Reading an antibody's grip on a bacterial toxin, one design at a time

A tryptophan sits in a loop of this toxin, between a proline and a serine, and it is the most distinctive landmark of the site an antibody is asked to cover here. Around it lie a greasy helical patch, a pair of acids on a helix, and two more acids beside a tyrosine near the chain's start. The target is a RelE/ParE family toxin from Nocardiopsis, the toxin half of a type II toxin-antitoxin system. The binder is an antibody Fv, with a heavy chain (HC) and a light chain (LC). Every structure and every outcome below was computed by a structure prediction model; no assay has tested any of them.

Target sequence: MYKVDFDDVAKEQLRELPEHLRPPLAALMDLLELQPWSGAPYNRARPDANIRVHSLGEESQCSVIYLIVDHLELVEILRIIWVD

Starting antibody, heavy then light chain: VH: QVQLVQSGAEVKKPGSSVKVSCKASGYNITTSLLNWVRQAPGQGLEWIGQIVPLLGYKNYNAKFQGRVTITVDKSTTTAYMELSSLRSEDTAVYFCAGWLRRKGGPSSYYWGQGTTVTVSS VL: DIQMTQSPSSLSASVGDRVTITCKASQDIHKNLAWYQQKPGKAPKFLIYYADRRAWGVPDRFSGSGSGTDFTLTISSLQPEDFATYFCQQYRSSTNTFGQGTKLEIK

Residues are numbered sequentially along each chain, not by an antibody scheme. The landmark tryptophan is the toxin's W37. The greasy patch includes P23, P24, A27, L28 and L31, the helical acids are D30 and E33, and the other two are D70 and E73, near Y2. In the starting model, HC loops covered the helices while LC loops covered Y2, W37, D70 and E73. Each design below was compared with the parent, meaning the best design so far.

1. The first design carried four edits. HC R101→M replaced an arginine that formed salt bridges with the toxin's D30 and E33. LC H30→F replaced a histidine that lay against D70 and hydrogen-bonded to its backbone. HC S107→D and LC N96→D changed residues that only grazed M1 and Q35. The design was predicted to destabilize the complex by a large margin, and the parent stayed. M101 kept only a slight touch on D30, F30 still lay against D70 without the hydrogen bond, and neither new aspartate held a steady contact. Losing the positive charge opposite two acids is a likely contributor, though four edits moved together.

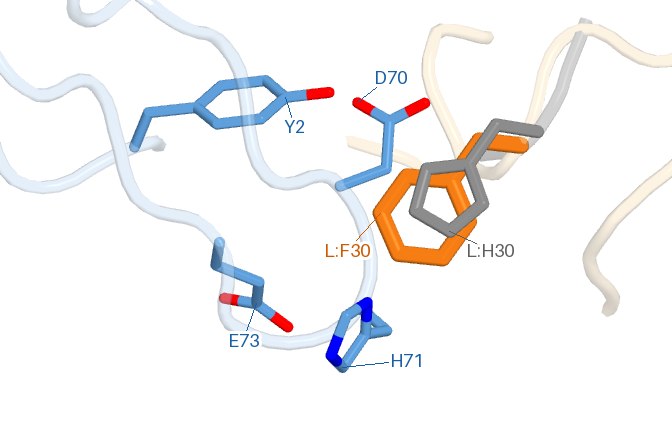
Close-up of LC H30→F, with the old side chain in gray, the new one in orange and the toxin's Y2, D70, H71 and E73 in blue. Only one of the repeated predictions is pictured each time, with dashes for its possible hydrogen bonds; some don't hold up in repeat predictions, and the text doesn't count them.

2. Next came HC V52→L, LC N32→Y and LC Y49→W. V52 packed on the toxin's L31, N32 brushed Y2 and W37, and Y49 rested on M1. Predicted affinity was essentially unchanged, so the parent stayed. L52 and W49 kept their predecessors' contacts, while Y32 added hydrogen bonds to Y2 and D70 and packed against P36 and W37. Elsewhere, LC R92 lost its salt bridge with D70 and LC H30 its hydrogen bond there, so gains and losses may have cancelled.

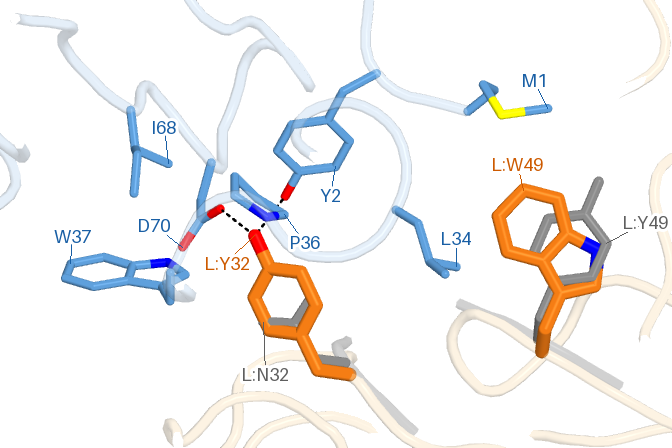
Close-up of LC N32→Y and LC Y49→W beside the toxin's M1, Y2, L34, P36, W37, I68 and D70.

3. This design combined HC Q50→F, HC Y57→R and LC Y50→R. Q50 hydrogen-bonded to the toxin's Q35, HC Y57 packed on L31, S38 and H54, and LC Y50 packed on Y2 and E73. It came out far behind in the prediction, leaving the parent in place. The model could not settle on a reliable placement for any of the three new side chains, so there are no contacts from which to explain the result.

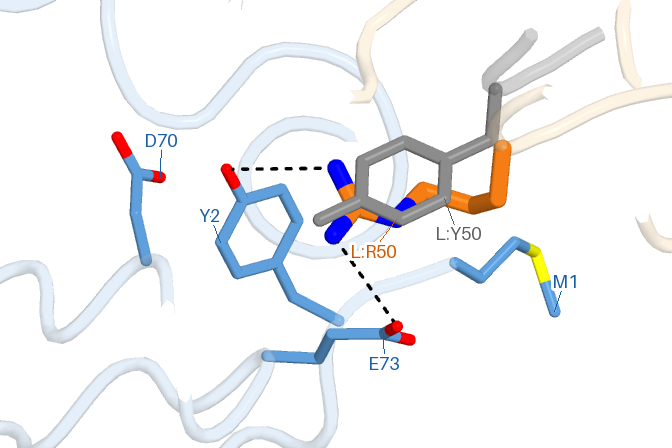
Close-up of LC Y50→R near the toxin's M1, Y2, D70 and E73.

4. The edits here were HC L55→Y, HC R101→H and LC N32→I. L55 packed on the toxin's L28 and L56, R101 held D30 and E33 by salt bridges, and N32 brushed Y2 and W37. By the score the design was greatly inferior, and the parent stood. Yet Y55 reached more of the helix, packing on P24, A27, L28 and L56 and hydrogen-bonding to H54, and I32 packed on Y2 and P36. H101 kept only a hydrogen bond to D30. The weakened charge pairing at HC 101 may have outweighed the added packing.

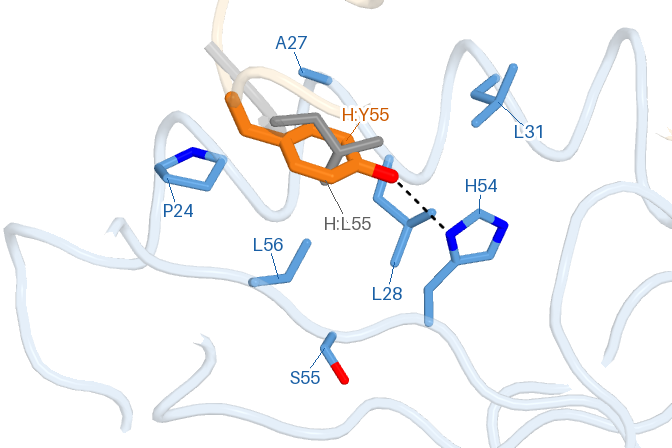
Close-up of HC L55→Y against the toxin's P24, A27, L28, L31, H54, S55 and L56.

5. Four edits followed: HC Q50→W, HC Y57→S, HC R101→K and LC H30→E. Their predecessors were the hydrogen bond to the toxin's Q35, the tyrosine on L31, S38 and H54, the arginine bridging D30 and E33, and the histidine against D70. Predicted affinity fell sharply, so nothing was carried forward. K101 kept both salt bridges, which makes it an unlikely main culprit. W50 moved to S38, S57 only grazed H54, and E30 sat close to D70, where two negative charges would be expected to repel.

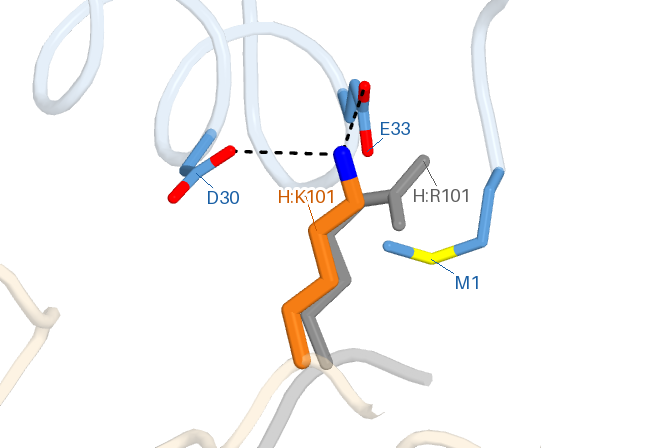
Close-up of HC R101→K facing the toxin's M1, D30 and E33.

6. HC V52→W, HC Y109→F, LC Y49→W and LC Y50→N were tried together. V52 packed on the toxin's L31, Y109 grazed L34 and Q35, Y49 rested on M1, and Y50 packed on Y2 and E73. The design was predicted to destabilize the complex, and the parent stayed. W52 spread over A27, D30 and L31, and W49 kept M1, but N50 barely reached M1 and E73, and LC R53 lost its salt bridge with E73. The smaller side chain at LC 50 may have cost more than the tryptophan at HC 52 gained.

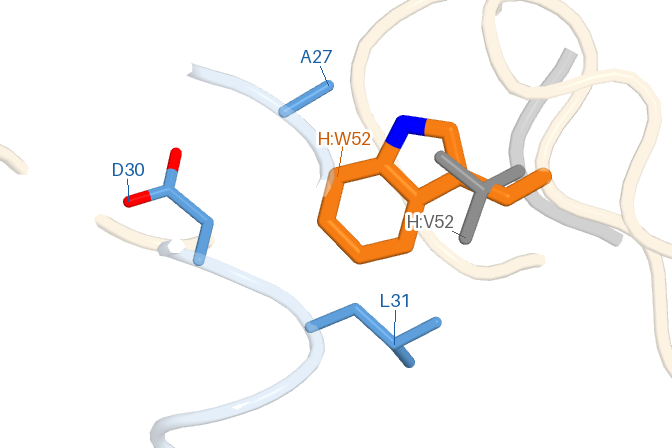
Close-up of HC V52→W over the toxin's A27, D30 and L31.

7. This time the edits were HC L54→G, HC L55→I, HC K103→R and LC R53→T. L54 packed on the toxin's P23 and P24, L55 on L28 and L56, K103 had no steady contact, and R53 bridged E73. The prediction put the design level with the parent, which was kept. G54 barely touched P24, but I55 packed on P24, A27, L28 and L56, and R103 formed salt bridges with D30 and E33. T53 touched nothing steadily, though neighboring LC K31 took over the bridge to E73. New contacts plausibly made up for the lost ones.

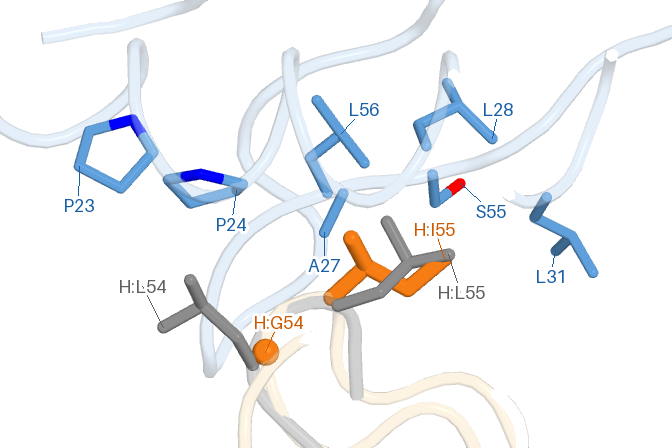
Close-up of HC L55→I and HC L54→G by the toxin's P23, P24, A27, L28, L31, S55 and L56.

8. HC V52→E, HC L54→G and LC Y50→N came next, altering the valine on the toxin's L31, the leucine on P23 and P24, and the tyrosine on Y2 and E73. The complex was predicted to be much less stable, and the parent remained. N50 hydrogen-bonded to E73 and to the backbone of M1 but no longer packed on Y2. E52 only grazed A27, and a charged side chain is a poor match for that greasy surface, which may explain part of the loss.

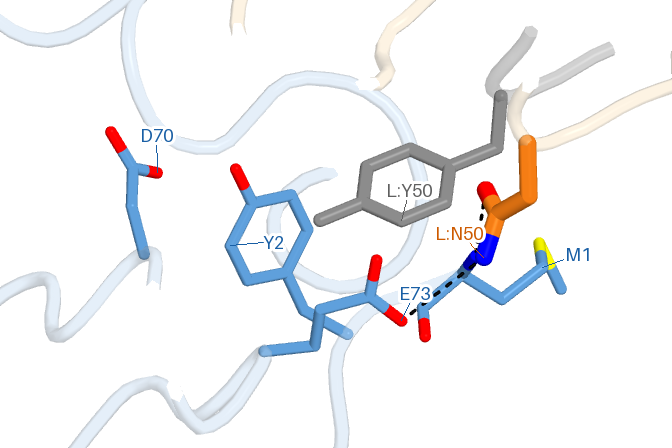
Close-up of LC Y50→N with the toxin's M1, Y2, D70 and E73.

9. Here HC L55→I, HC R101→K and LC H30→N were combined. L55 packed on the toxin's L28 and L56, R101 bridged D30 and E33, and H30 sat on D70 with a hydrogen bond to its backbone. The design came out ahead in the prediction, so all three edits were carried forward into a new parent. I55 packed on P24, A27, L28 and L56, K101 kept both salt bridges, and N30 stayed on D70 while hydrogen-bonding to Y2. LC Y50 also gained a hydrogen bond to E73, although LC R53 gave up its salt bridge there to pack on M1. Broader greasy contact from I55 is one plausible reason, but the edits were not separated.

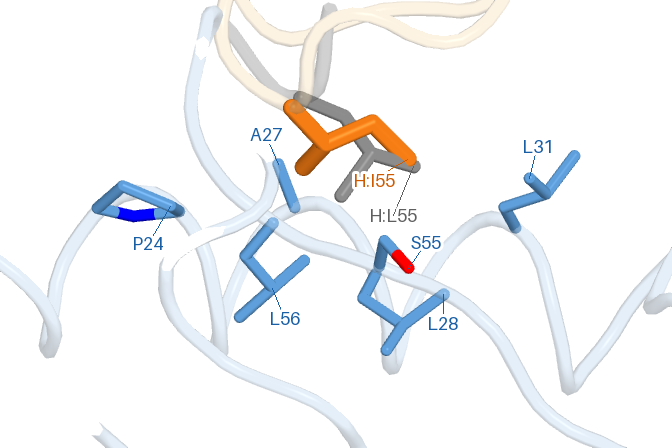
Close-up of HC L55→I on the toxin's P24, A27, L28, L31, S55 and L56.

10. From that parent, HC I55→L was joined by LC Y50→E and LC R92→D. I55 held its helical patch, Y50 packed on the toxin's M1, Y2 and E73 and hydrogen-bonded to E73, and R92 packed on W37. Predicted affinity dropped by a wide margin, and the parent was kept. L55 still packed well, trading L56 for L31. E50 kept M1 but lost Y2 and E73, and D92 sat near D70. Adding negative charge beside the toxin's own acids is the likelier trouble.

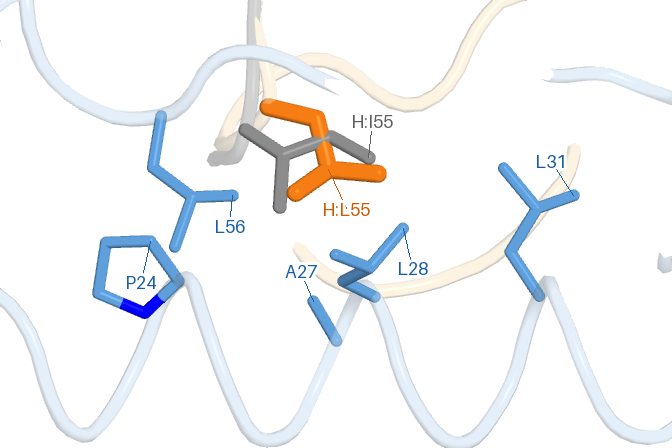
Close-up of HC I55→L against the toxin's P24, A27, L28, L31 and L56.

11. A related set followed: HC I55→V, LC Y50→E and LC R92→N, touching the same three parent residues on the helical patch, at Y2 and E73, and on W37. Again the design was far inferior by the score, and the parent held. V55 kept A27, L28 and L56 but lost P24, N92 barely touched W37, and E50 now lay close to the toxin's E73. Repulsion between those like charges is a reasonable suspect, since most of the greasy packing survived.

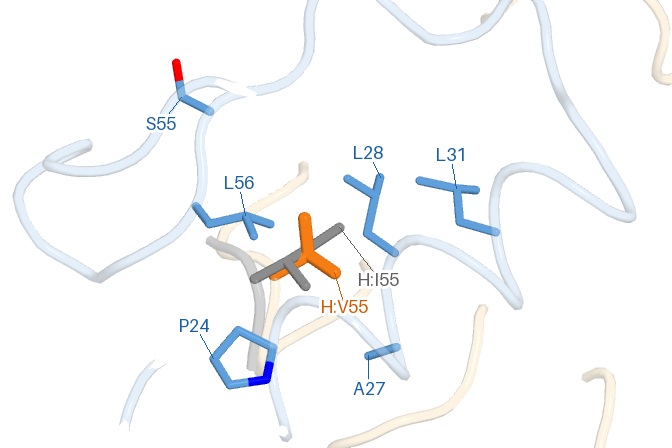
Close-up of HC I55→V with the toxin's P24, A27, L28, L31, S55 and L56.

12. The edits were HC Q50→P, HC Y57→N, LC R53→T and LC R92→K. In the parent, Q50 hydrogen-bonded to the toxin's Q35, Y57 packed on L31, S38 and H54, R53 packed on M1, and R92 lay on W37. A large loss of stability was predicted, and no edit was kept. K92 stayed on W37 and even gained a salt bridge with D70. P50 and T53, however, had no steady contact, and N57 only grazed S38 and H54. Losing the tyrosine's bulk and the glutamine's hydrogen bond together may account for much of the drop.

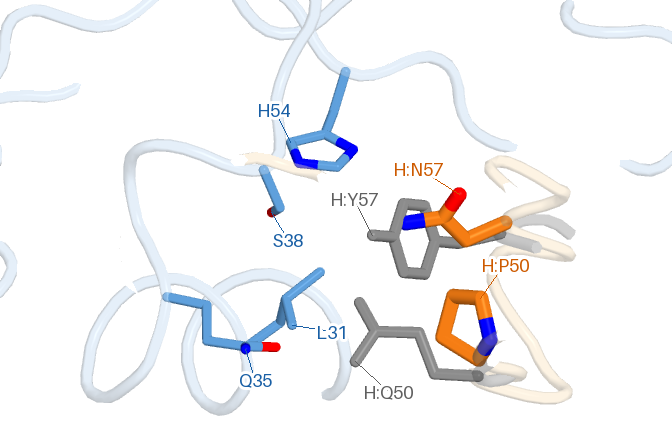
Close-up of HC Y57→N and HC Q50→P around the toxin's L31, Q35, S38 and H54.

13. HC L33→M, HC L54→F and LC N30→H were tried next. L33 packed on the toxin's L31, L54 on P23 and P24, and N30 on D70 with a hydrogen bond to Y2. The design fell behind in the prediction, so the parent stayed. M33 shifted to Q35, F54 packed on P23 and A27, and H30 hydrogen-bonded to the backbone of D70 instead of to Y2. LC R53 regained its salt bridge with E73, but LC Y50 lost its hydrogen bond there. The contacts give no clear single cause.

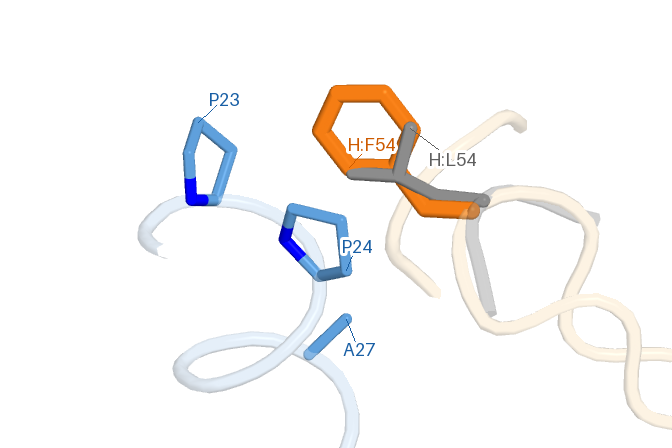
Close-up of HC L54→F over the toxin's P23, P24 and A27.

14. This design paired HC L54→Y with LC N30→Y and LC R92→F, changing the leucine on the toxin's P23 and P24, the asparagine at D70 and Y2, and the arginine on W37. It too was predicted to bind less well than the parent, which was retained. Y54 added A27 to its prolines, F92 remained on W37, and Y30 stayed on D70 but lost the hydrogen bond to Y2. LC Y50 again lost its hydrogen bond to E73. Those lost polar contacts may matter, but the packing alone would not have foretold the result.

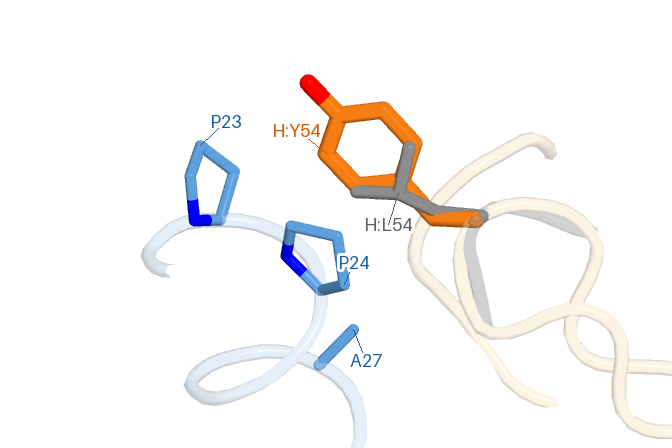
Close-up of HC L54→Y over the toxin's P23, P24 and A27.

15. Four edits were made: HC V52→F, HC K101→R, HC S107→D and LC N32→M. V52 packed on the toxin's L31, K101 bridged D30 and E33, S107 had no steady contact, and N32 hydrogen-bonded to Y2. Predicted affinity increased, and all four edits passed into a new parent. F52 packed on A27 as well as L31, M32 packed on Y2 and P36, and D107 grazed M1 and L34. R101 kept its salt bridge with E33 and packed on M1, D30 and L34. More greasy contact across both chains is the simplest reading, with no edit singled out.

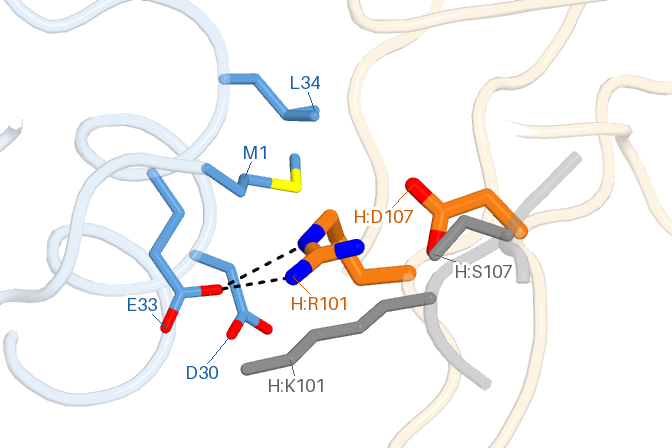
Close-up of HC K101→R and HC S107→D near the toxin's M1, D30, E33 and L34.

16. Against this newer parent came HC R101→M, LC Y50→G and LC Y91→V. R101 bridged the toxin's E33 and packed on M1, D30 and L34, Y50 held M1, Y2 and E73, and Y91 packed on L34. The design was predicted to be far weaker, and the parent stood. M101 kept only L34, G50 had no steady contact, and V91 merely grazed L34 and Q35. Lost charge pairing and lost aromatic surface both fit, and they cannot be told apart here.

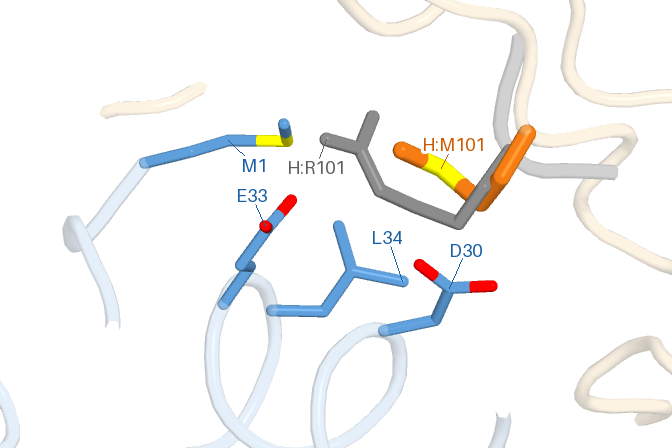
Close-up of HC R101→M by the toxin's M1, D30, E33 and L34.

The best design overall was therefore the fifteenth, predicted to bind better than the start. It differs from the starting antibody by HC V52→F, L55→I and S107→D, and by LC H30→N and N32→M; HC 101 had returned to arginine.

Final antibody, heavy then light chain: VH: QVQLVQSGAEVKKPGSSVKVSCKASGYNITTSLLNWVRQAPGQGLEWIGQIFPLIGYKNYNAKFQGRVTITVDKSTTTAYMELSSLRSEDTAVYFCAGWLRRKGGPDSYYWGQGTTVTVSS VL: DIQMTQSPSSLSASVGDRVTITCKASQDINKMLAWYQQKPGKAPKFLIYYADRRAWGVPDRFSGSGSGTDFTLTISSLQPEDFATYFCQQYRSSTNTFGQGTKLEIK

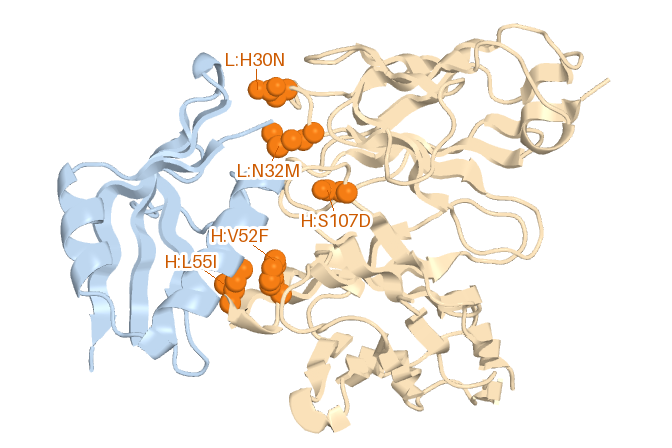
The whole final complex, toxin in pale blue and antibody in pale orange, with the side chains that differ from the start shown as orange spheres.

What does this toxin want from a binder? On the heavy chain, the predictions favor a basic residue at 101, facing D30 and E33. Arginine and lysine both appeared in improved designs, while methionine and histidine appeared only in much weaker ones. Greasy side chains suit 52 and 55, over A27, L28 and L31. Phenylalanine at 52 and isoleucine at 55 were in the best design, whereas glutamate at 52 came with a steep loss. Leucine at 54 is a sound default on P23 and P24, since glycine, phenylalanine and tyrosine never came with a gain. Q50 and Y57 look worth keeping, though they were always changed together, so their separate worth is unknown.

On the light chain, tyrosine at 50 serves M1, Y2 and E73, and every replacement came in a weaker design. Asparagine at 30 and methionine at 32 belong to the best design, but neither was tested alone. Arginine at 92 covers W37, and none of its replacements came with a gain. Above all, the predictions favor keeping acids away from D70 and E73: glutamate at 30 or 50 and aspartate at 92 all came with large losses. Because edits arrived in groups, these are leanings to test, not settled rules.